Interviewer: What part of the target does the binder cover?

Designer: A mostly helical surface of a TusA family sulfurtransferase from an Acetobacteraceae bacterium. Two helical stretches and a short loop present a mix of hydrophobic, polar and charged side chains.

Interviewer: The binder is a nanobody, numbered sequentially along its chain rather than by an antibody scheme.

The target is: MLSFMPHHTPKNIPTAFLDARKLRCPMPSVHLRMKLDHLVPGQTLEMLGCGETALSNAKTLLAMLHYPAPETLSHDTKTDEWKILIPAKRA

The starting design is: QVQLVESGGGLVQPGGRLRLSCAASGFTGRILIMQWYRQSPGTERELVAAIFIDVGFADYGDSVKGRFTISRDNAKTTVYLEMNSLKPEDTATYYCSALVRRPEYWGRGTQVTVSS

How do they meet?

Designer: The binder's CDR2 and framework L47 cover the target from P26 to R33 and from N57 to M64. CDR1 and CDR3 reach the target's M34 and D37. All structures here are predicted, and each effect comes from comparing computed interfaces, not from measurement. Every variant is judged against the template, the best design so far.

Interviewer: What does F52G+D54S do in CDR2?

Designer: Predicted binding is greatly reduced. In the template, F52 lies against the target's S29, V30, R33 and L61, and D54 forms a salt bridge with R33. The small replacements give up both ring and charge, and the variant has no reliable placement. Their separate effects are unknown.

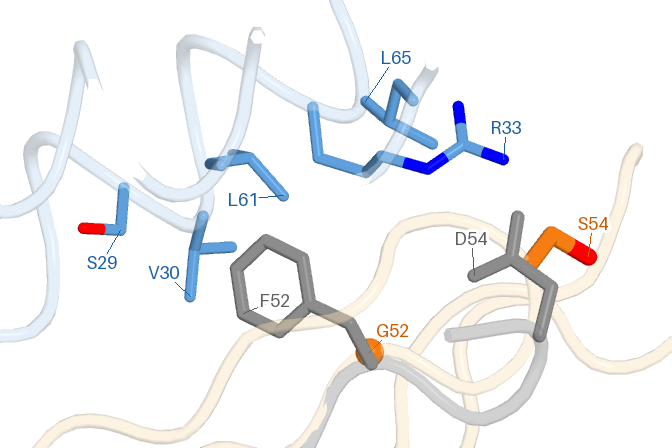
F52G+D54S laid onto the template's pose near target S29, V30, R33 and L61, with old side chains gray, new ones orange and target residues blue. Only one of the repeated predictions is pictured each time, with dashes for its possible hydrogen bonds; some don't hold up in repeat predictions, and the text doesn't count them.

Interviewer: And L99I in CDR3?

Designer: It is predicted to impair binding. Isoleucine still touches the target's M34, as leucine does, but the binder's L32 and I33 lose their contacts with that methionine. Branching closer to the backbone may disturb how the loops fit around it.

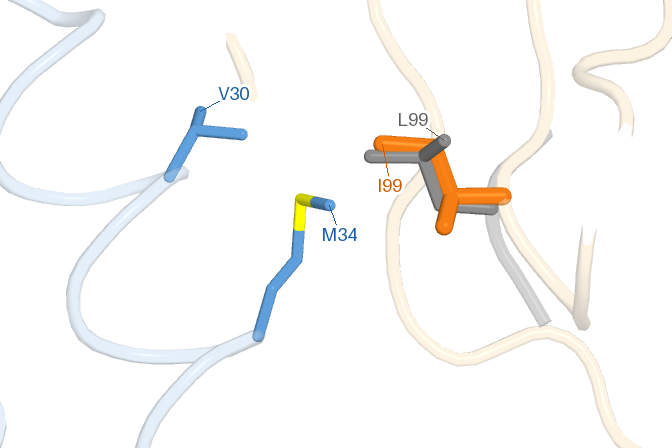
L99I beside target V30 and M34.

Interviewer: What about Q35W+R102H?

Designer: The pair is predicted to destabilize the complex severely. Q35 in CDR1 only grazes the target's V30, and R102 in CDR3 has no consistent partner, yet the variant finds no dependable binding mode. Tryptophan may be too large there, though neither mutation is isolated.

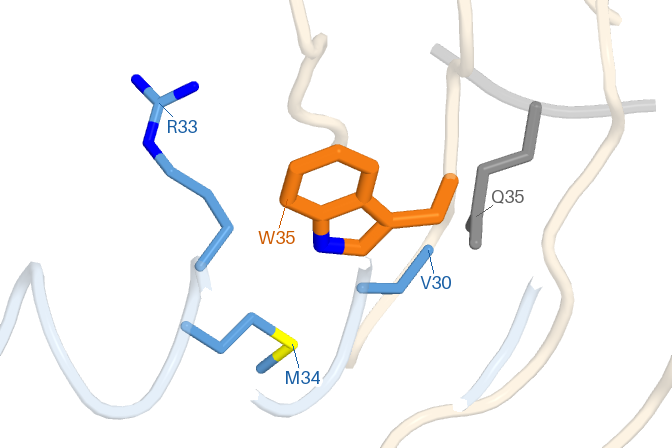
Q35W near target V30, R33 and M34.

Interviewer: How does D54W fare?

Designer: Predicted binding drops sharply. A small acid paired with the target's R33 becomes a large, neutral ring, and the model can no longer place the binder with confidence. The cause could be the bulk, the missing negative charge or both.

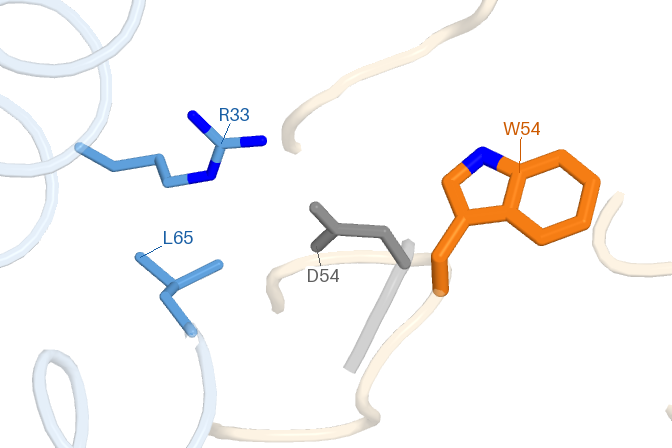
D54W laid onto the template's pose near target R33 and L65.

Interviewer: What happens with F52D+F57V?

Designer: Together they are predicted to impair binding heavily. The template's F57 spreads across the target's N57, T60, L61 and M64, while F52 also reaches L61. With both CDR2 rings gone, no trustworthy pose emerges, perhaps because too little of that helix stays covered.

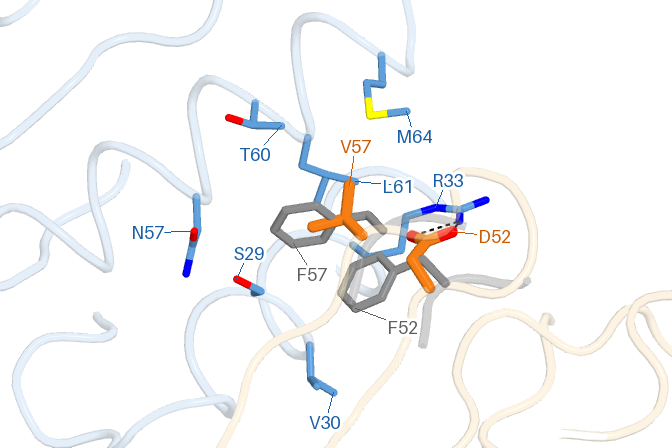
F52D+F57V with target V30, R33, N57, T60, L61 and M64.

Interviewer: And F52K+R101Q?

Designer: Predicted binding is again much reduced. R101 in CDR3 normally pairs with the target's D37 and rests against H38. Glutamine removes that charge, while lysine at 52 could be repelled by the target's R33. These remain inferences, since the variant's pose is uncertain.

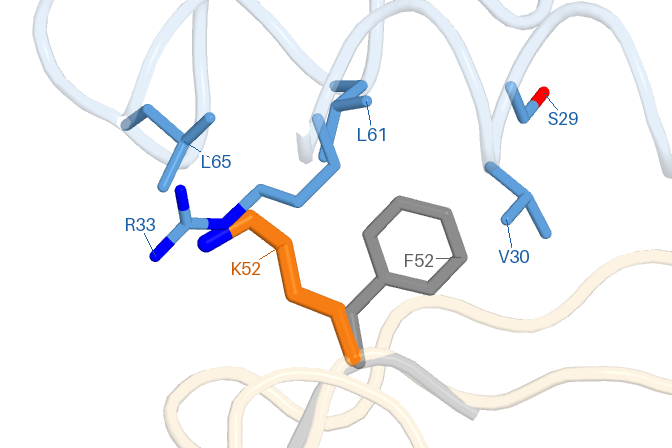
F52K laid onto the template's pose near target S29, V30, R33 and L61.

Interviewer: What does F52D do alone?

Designer: Predicted binding is essentially unchanged, so the template stays. Aspartate gives up the ring's contacts with the target's S29, V30 and L61 but forms a salt bridge with R33, and the binder's V55 gains contact with L65. These gains seem to offset the losses. That points to F57V, alone or in combination, as the trouble in F52D+F57V.

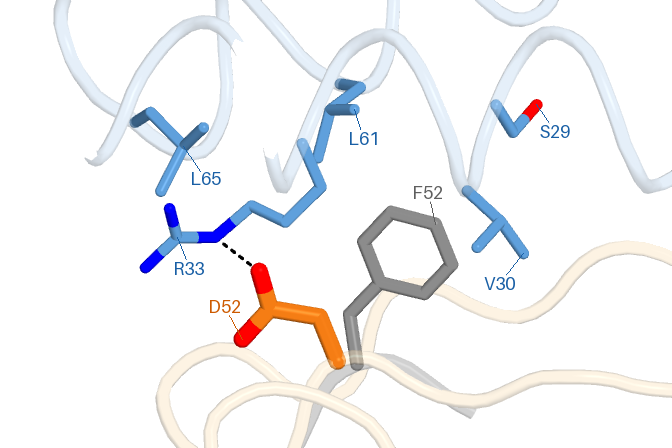
F52D among target S29, V30, R33, L61 and L65.

Interviewer: What about L32R in CDR1?

Designer: It is predicted to stabilize the complex, and it joins the template. Leucine lies against the target's M34 and D37 but cannot complement the acid's charge. Arginine forms a salt bridge with D37, which apparently outweighs its closeness to the positive R33. The binder's F57 also picks up contact with the target's S29.

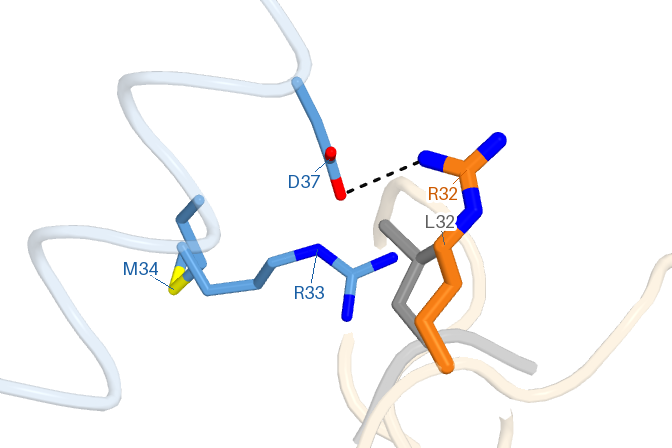
L32R beside target R33, M34 and D37.

Interviewer: How does D54Y+F57A compare?

Designer: Predicted binding is far below the template's. The bridge from D54 to the target's R33 is no longer possible, and alanine cannot span the surface from N57 to M64 as F57 does. No convincing pose remains, and either mutation could be responsible.

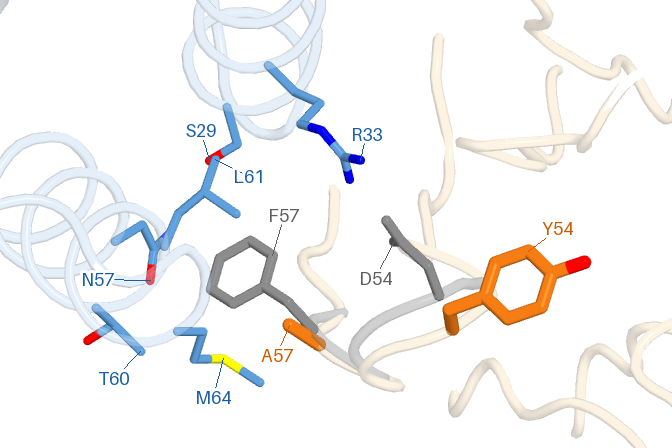
D54Y+F57A laid onto the template's pose near target R33, N57, T60, L61 and M64.

Interviewer: And I33W+D59N?

Designer: This is predicted to destabilize the complex greatly. The binder docks differently. Tryptophan keeps isoleucine's partners, the target's V30 and R33, but position 59 in CDR2 moves away. D59 rests on the target's P26 and hydrogen bonds to S29 and N57, whereas N59 touches M34 and bonds to D37 and H38. Either added bulk or altered hydrogen bonding might drive the shift.

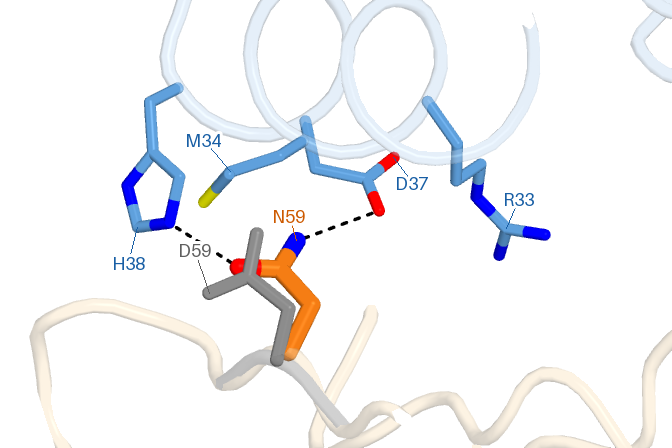
D59N, with the old binder laid onto the new pose, near target R33, M34, D37 and H38.

Interviewer: What comes of F57S+L99Q?

Designer: A large reduction in predicted binding. Polar side chains replace both the ring against the target's L61 and M64 and the leucine against M34, and the binder has no reliable placement. Lost hydrophobic packing is a plausible reason, though the two sites cannot be separated.

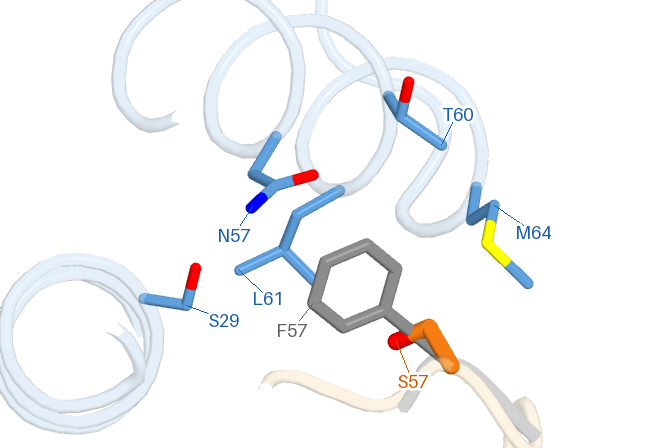
F57S laid onto the template's pose near target N57, T60, L61 and M64.

Interviewer: What about R32S?

Designer: It is predicted to impair binding. Serine only brushes the target's R33 and makes no salt bridge with D37. Relieving the repulsion from R33 evidently does not compensate. With both leucine and serine behind arginine, this position seems to favor reach together with positive charge.

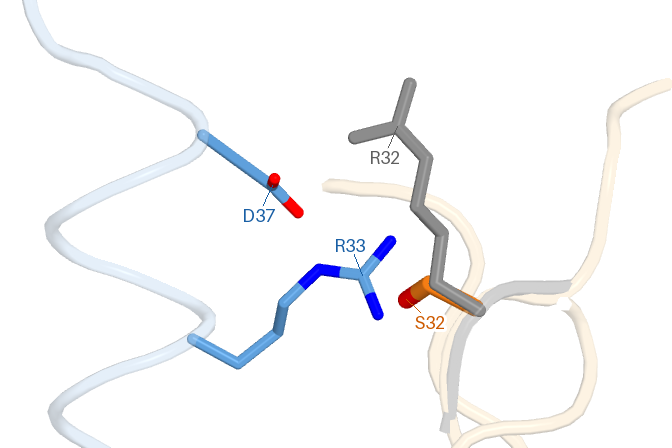
R32S beside target R33 and D37.

Interviewer: How does I33V+V100T do?

Designer: Predicted binding is improved, and both mutations enter the template. The shorter valine in CDR1 touches the target's V30 and R33 more lightly, while T100 in CDR3 just reaches M34, where V100 has no steady contact. The backbone of the binder's R101 gains a hydrogen bond to H38, and F57 loses contact with the target's S29. The loops may settle better, but neither mutation can be credited alone.

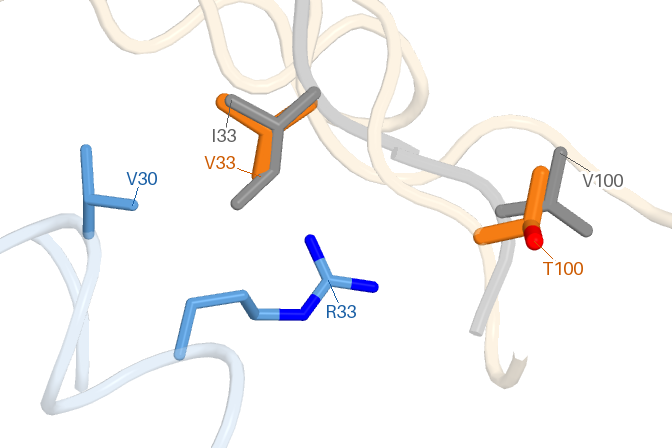
I33V+V100T near target V30 and R33.

Interviewer: And L99K?

Designer: It leaves predicted binding about the same and is not kept. Lysine preserves the contact with the target's M34 and adds V30. Its long, flexible hydrocarbon stem can presumably stand in for leucine, but its charge finds no salt bridge.

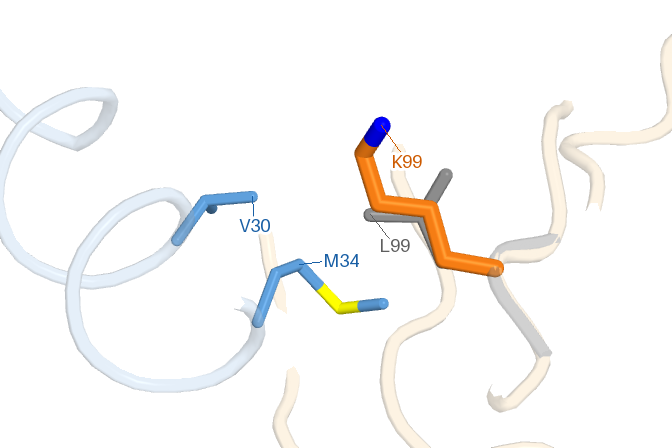
L99K beside target V30 and M34.

Interviewer: What about A58G+L99K?

Designer: That pair is predicted to improve binding and is carried forward. K99 again contacts the target's V30 and M34, while CDR2 position 58 has no regular partner before or after. The binder's V33 now packs against R33, and D59 against N57. Since L99K alone is neutral, the gain needs A58G, by itself or with the lysine. Glycine may let the backbone adjust between F57 and D59.

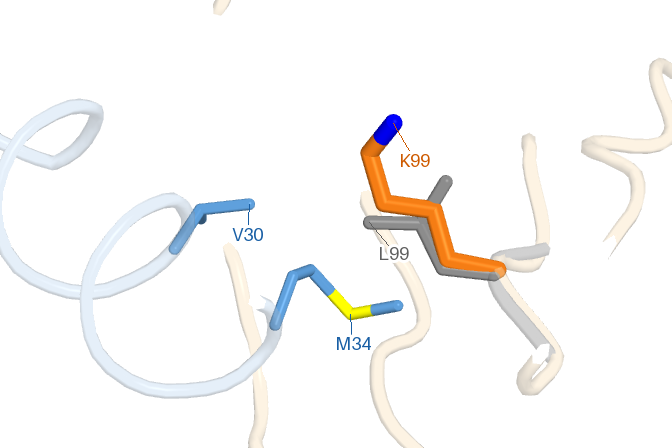
L99K, from the A58G+L99K variant, beside target V30 and M34.

Interviewer: What does D54E+P103S do?

Designer: It is predicted to stabilize the complex, so the template takes both. The salt bridge from D54 to the target's R33 disappears, and neither E54 nor CDR3 position 103 holds a steady contact. The contacts do not explain the gain. The bridge is dispensable here, however, so D54W may suffer more from bulk or lost charge than from losing that particular pairing.

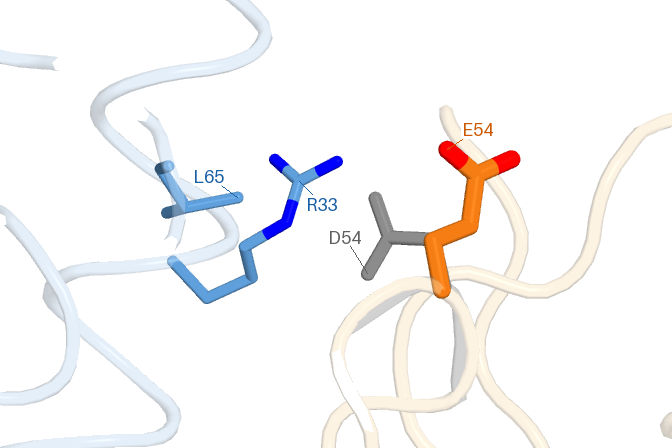
D54E near target R33 and L65.

Interviewer: And R32Y+R101Y?

Designer: Predicted binding falls steeply. In the template, R32 lies along the target's R33, M34 and D37 and forms a salt bridge with D37. R101 contacts D37 and H38, hydrogen bonding to the backbone of D37 and, through its own backbone, to H38. Tyrosines lack the charge and flexibility that probably suit this patch, and no credible pose is found.

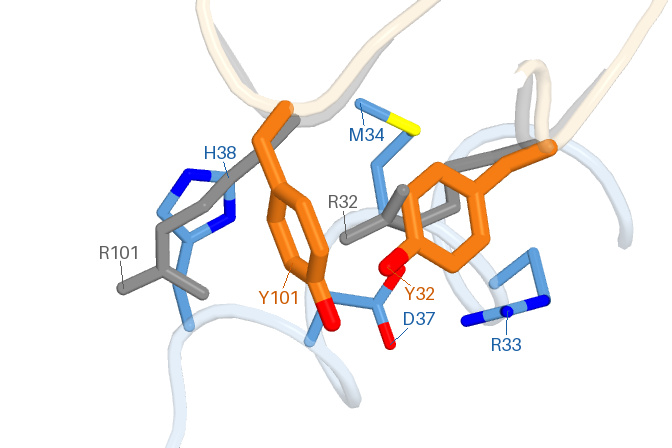
R32Y+R101Y with target R33, M34, D37 and H38.

Interviewer: How about V33I+F52L?

Designer: It is predicted to impair binding severely. Isoleucine adds the target's V30 and M34 to valine's contact with R33, but L52 keeps only R33 and L61, losing S29 and V30. The binder's R32 no longer packs against R33 or M34, and F57 loses L61. Leucine offers neither the ring's coverage nor aspartate's charge, and isoleucine may crowd R32, so either could contribute.

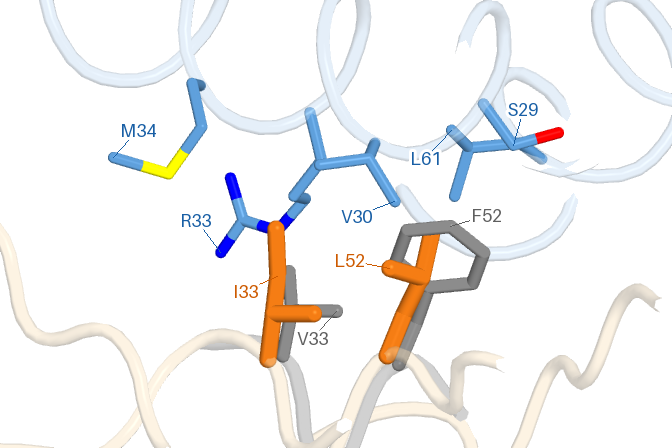
V33I+F52L among target S29, V30, R33, M34 and L61.

Interviewer: Which design is best overall?

Designer: The one carrying L32R+I33V+D54E+A58G+L99K+V100T+P103S. Its predicted binding is far better than the starting design's, and its interface is modelled with confidence.

Its sequence is: QVQLVESGGGLVQPGGRLRLSCAASGFTGRIRVMQWYRQSPGTERELVAAIFIEVGFGDYGDSVKGRFTISRDNAKTTVYLEMNSLKPEDTATYYCSAKTRRSEYWGRGTQVTVSS

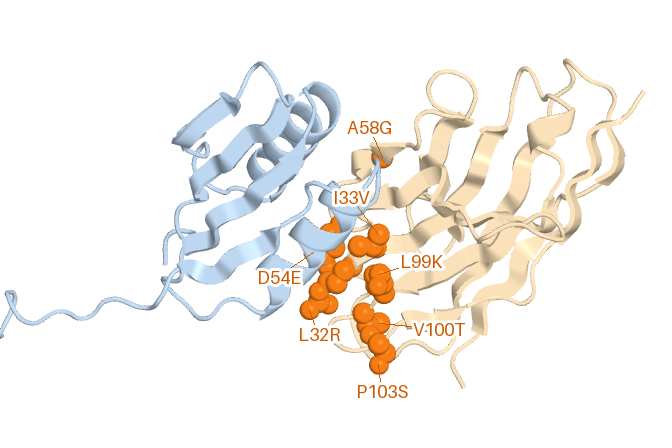
The final complex, with the target pale blue, the binder pale orange and side chains that differ from the start as orange spheres.

Interviewer: So what does this target want from a binder?

Designer: The predictions favor an aromatic CDR2 surface alongside positive side chains near the target's D37. F57 covers the target's N57, T60, L61 and M64, helped by V55, and F52 spans S29, V30, R33 and L61. Aspartate at 52 is tolerated in an earlier template, apparently by pairing with R33. D59 hydrogen bonds to S29 and N57, while L47 and A50 cover P26.

On the other side, they favor arginine at binder position 32 for its salt bridge with D37, with R101 against D37 and H38. Position 99 takes leucine or lysine against M34. The best design also has a compact valine at 33, an acid at 54 and glycine at 58, though each comes from a paired change.

The predictions argue against serine at 32, tryptophan at 54 and isoleucine at 99, each unfavorable alone. Shrinking F57, replacing D59 or R101, and placing tryptophan at 33 or 35 also look risky, although that evidence comes only from combined mutations.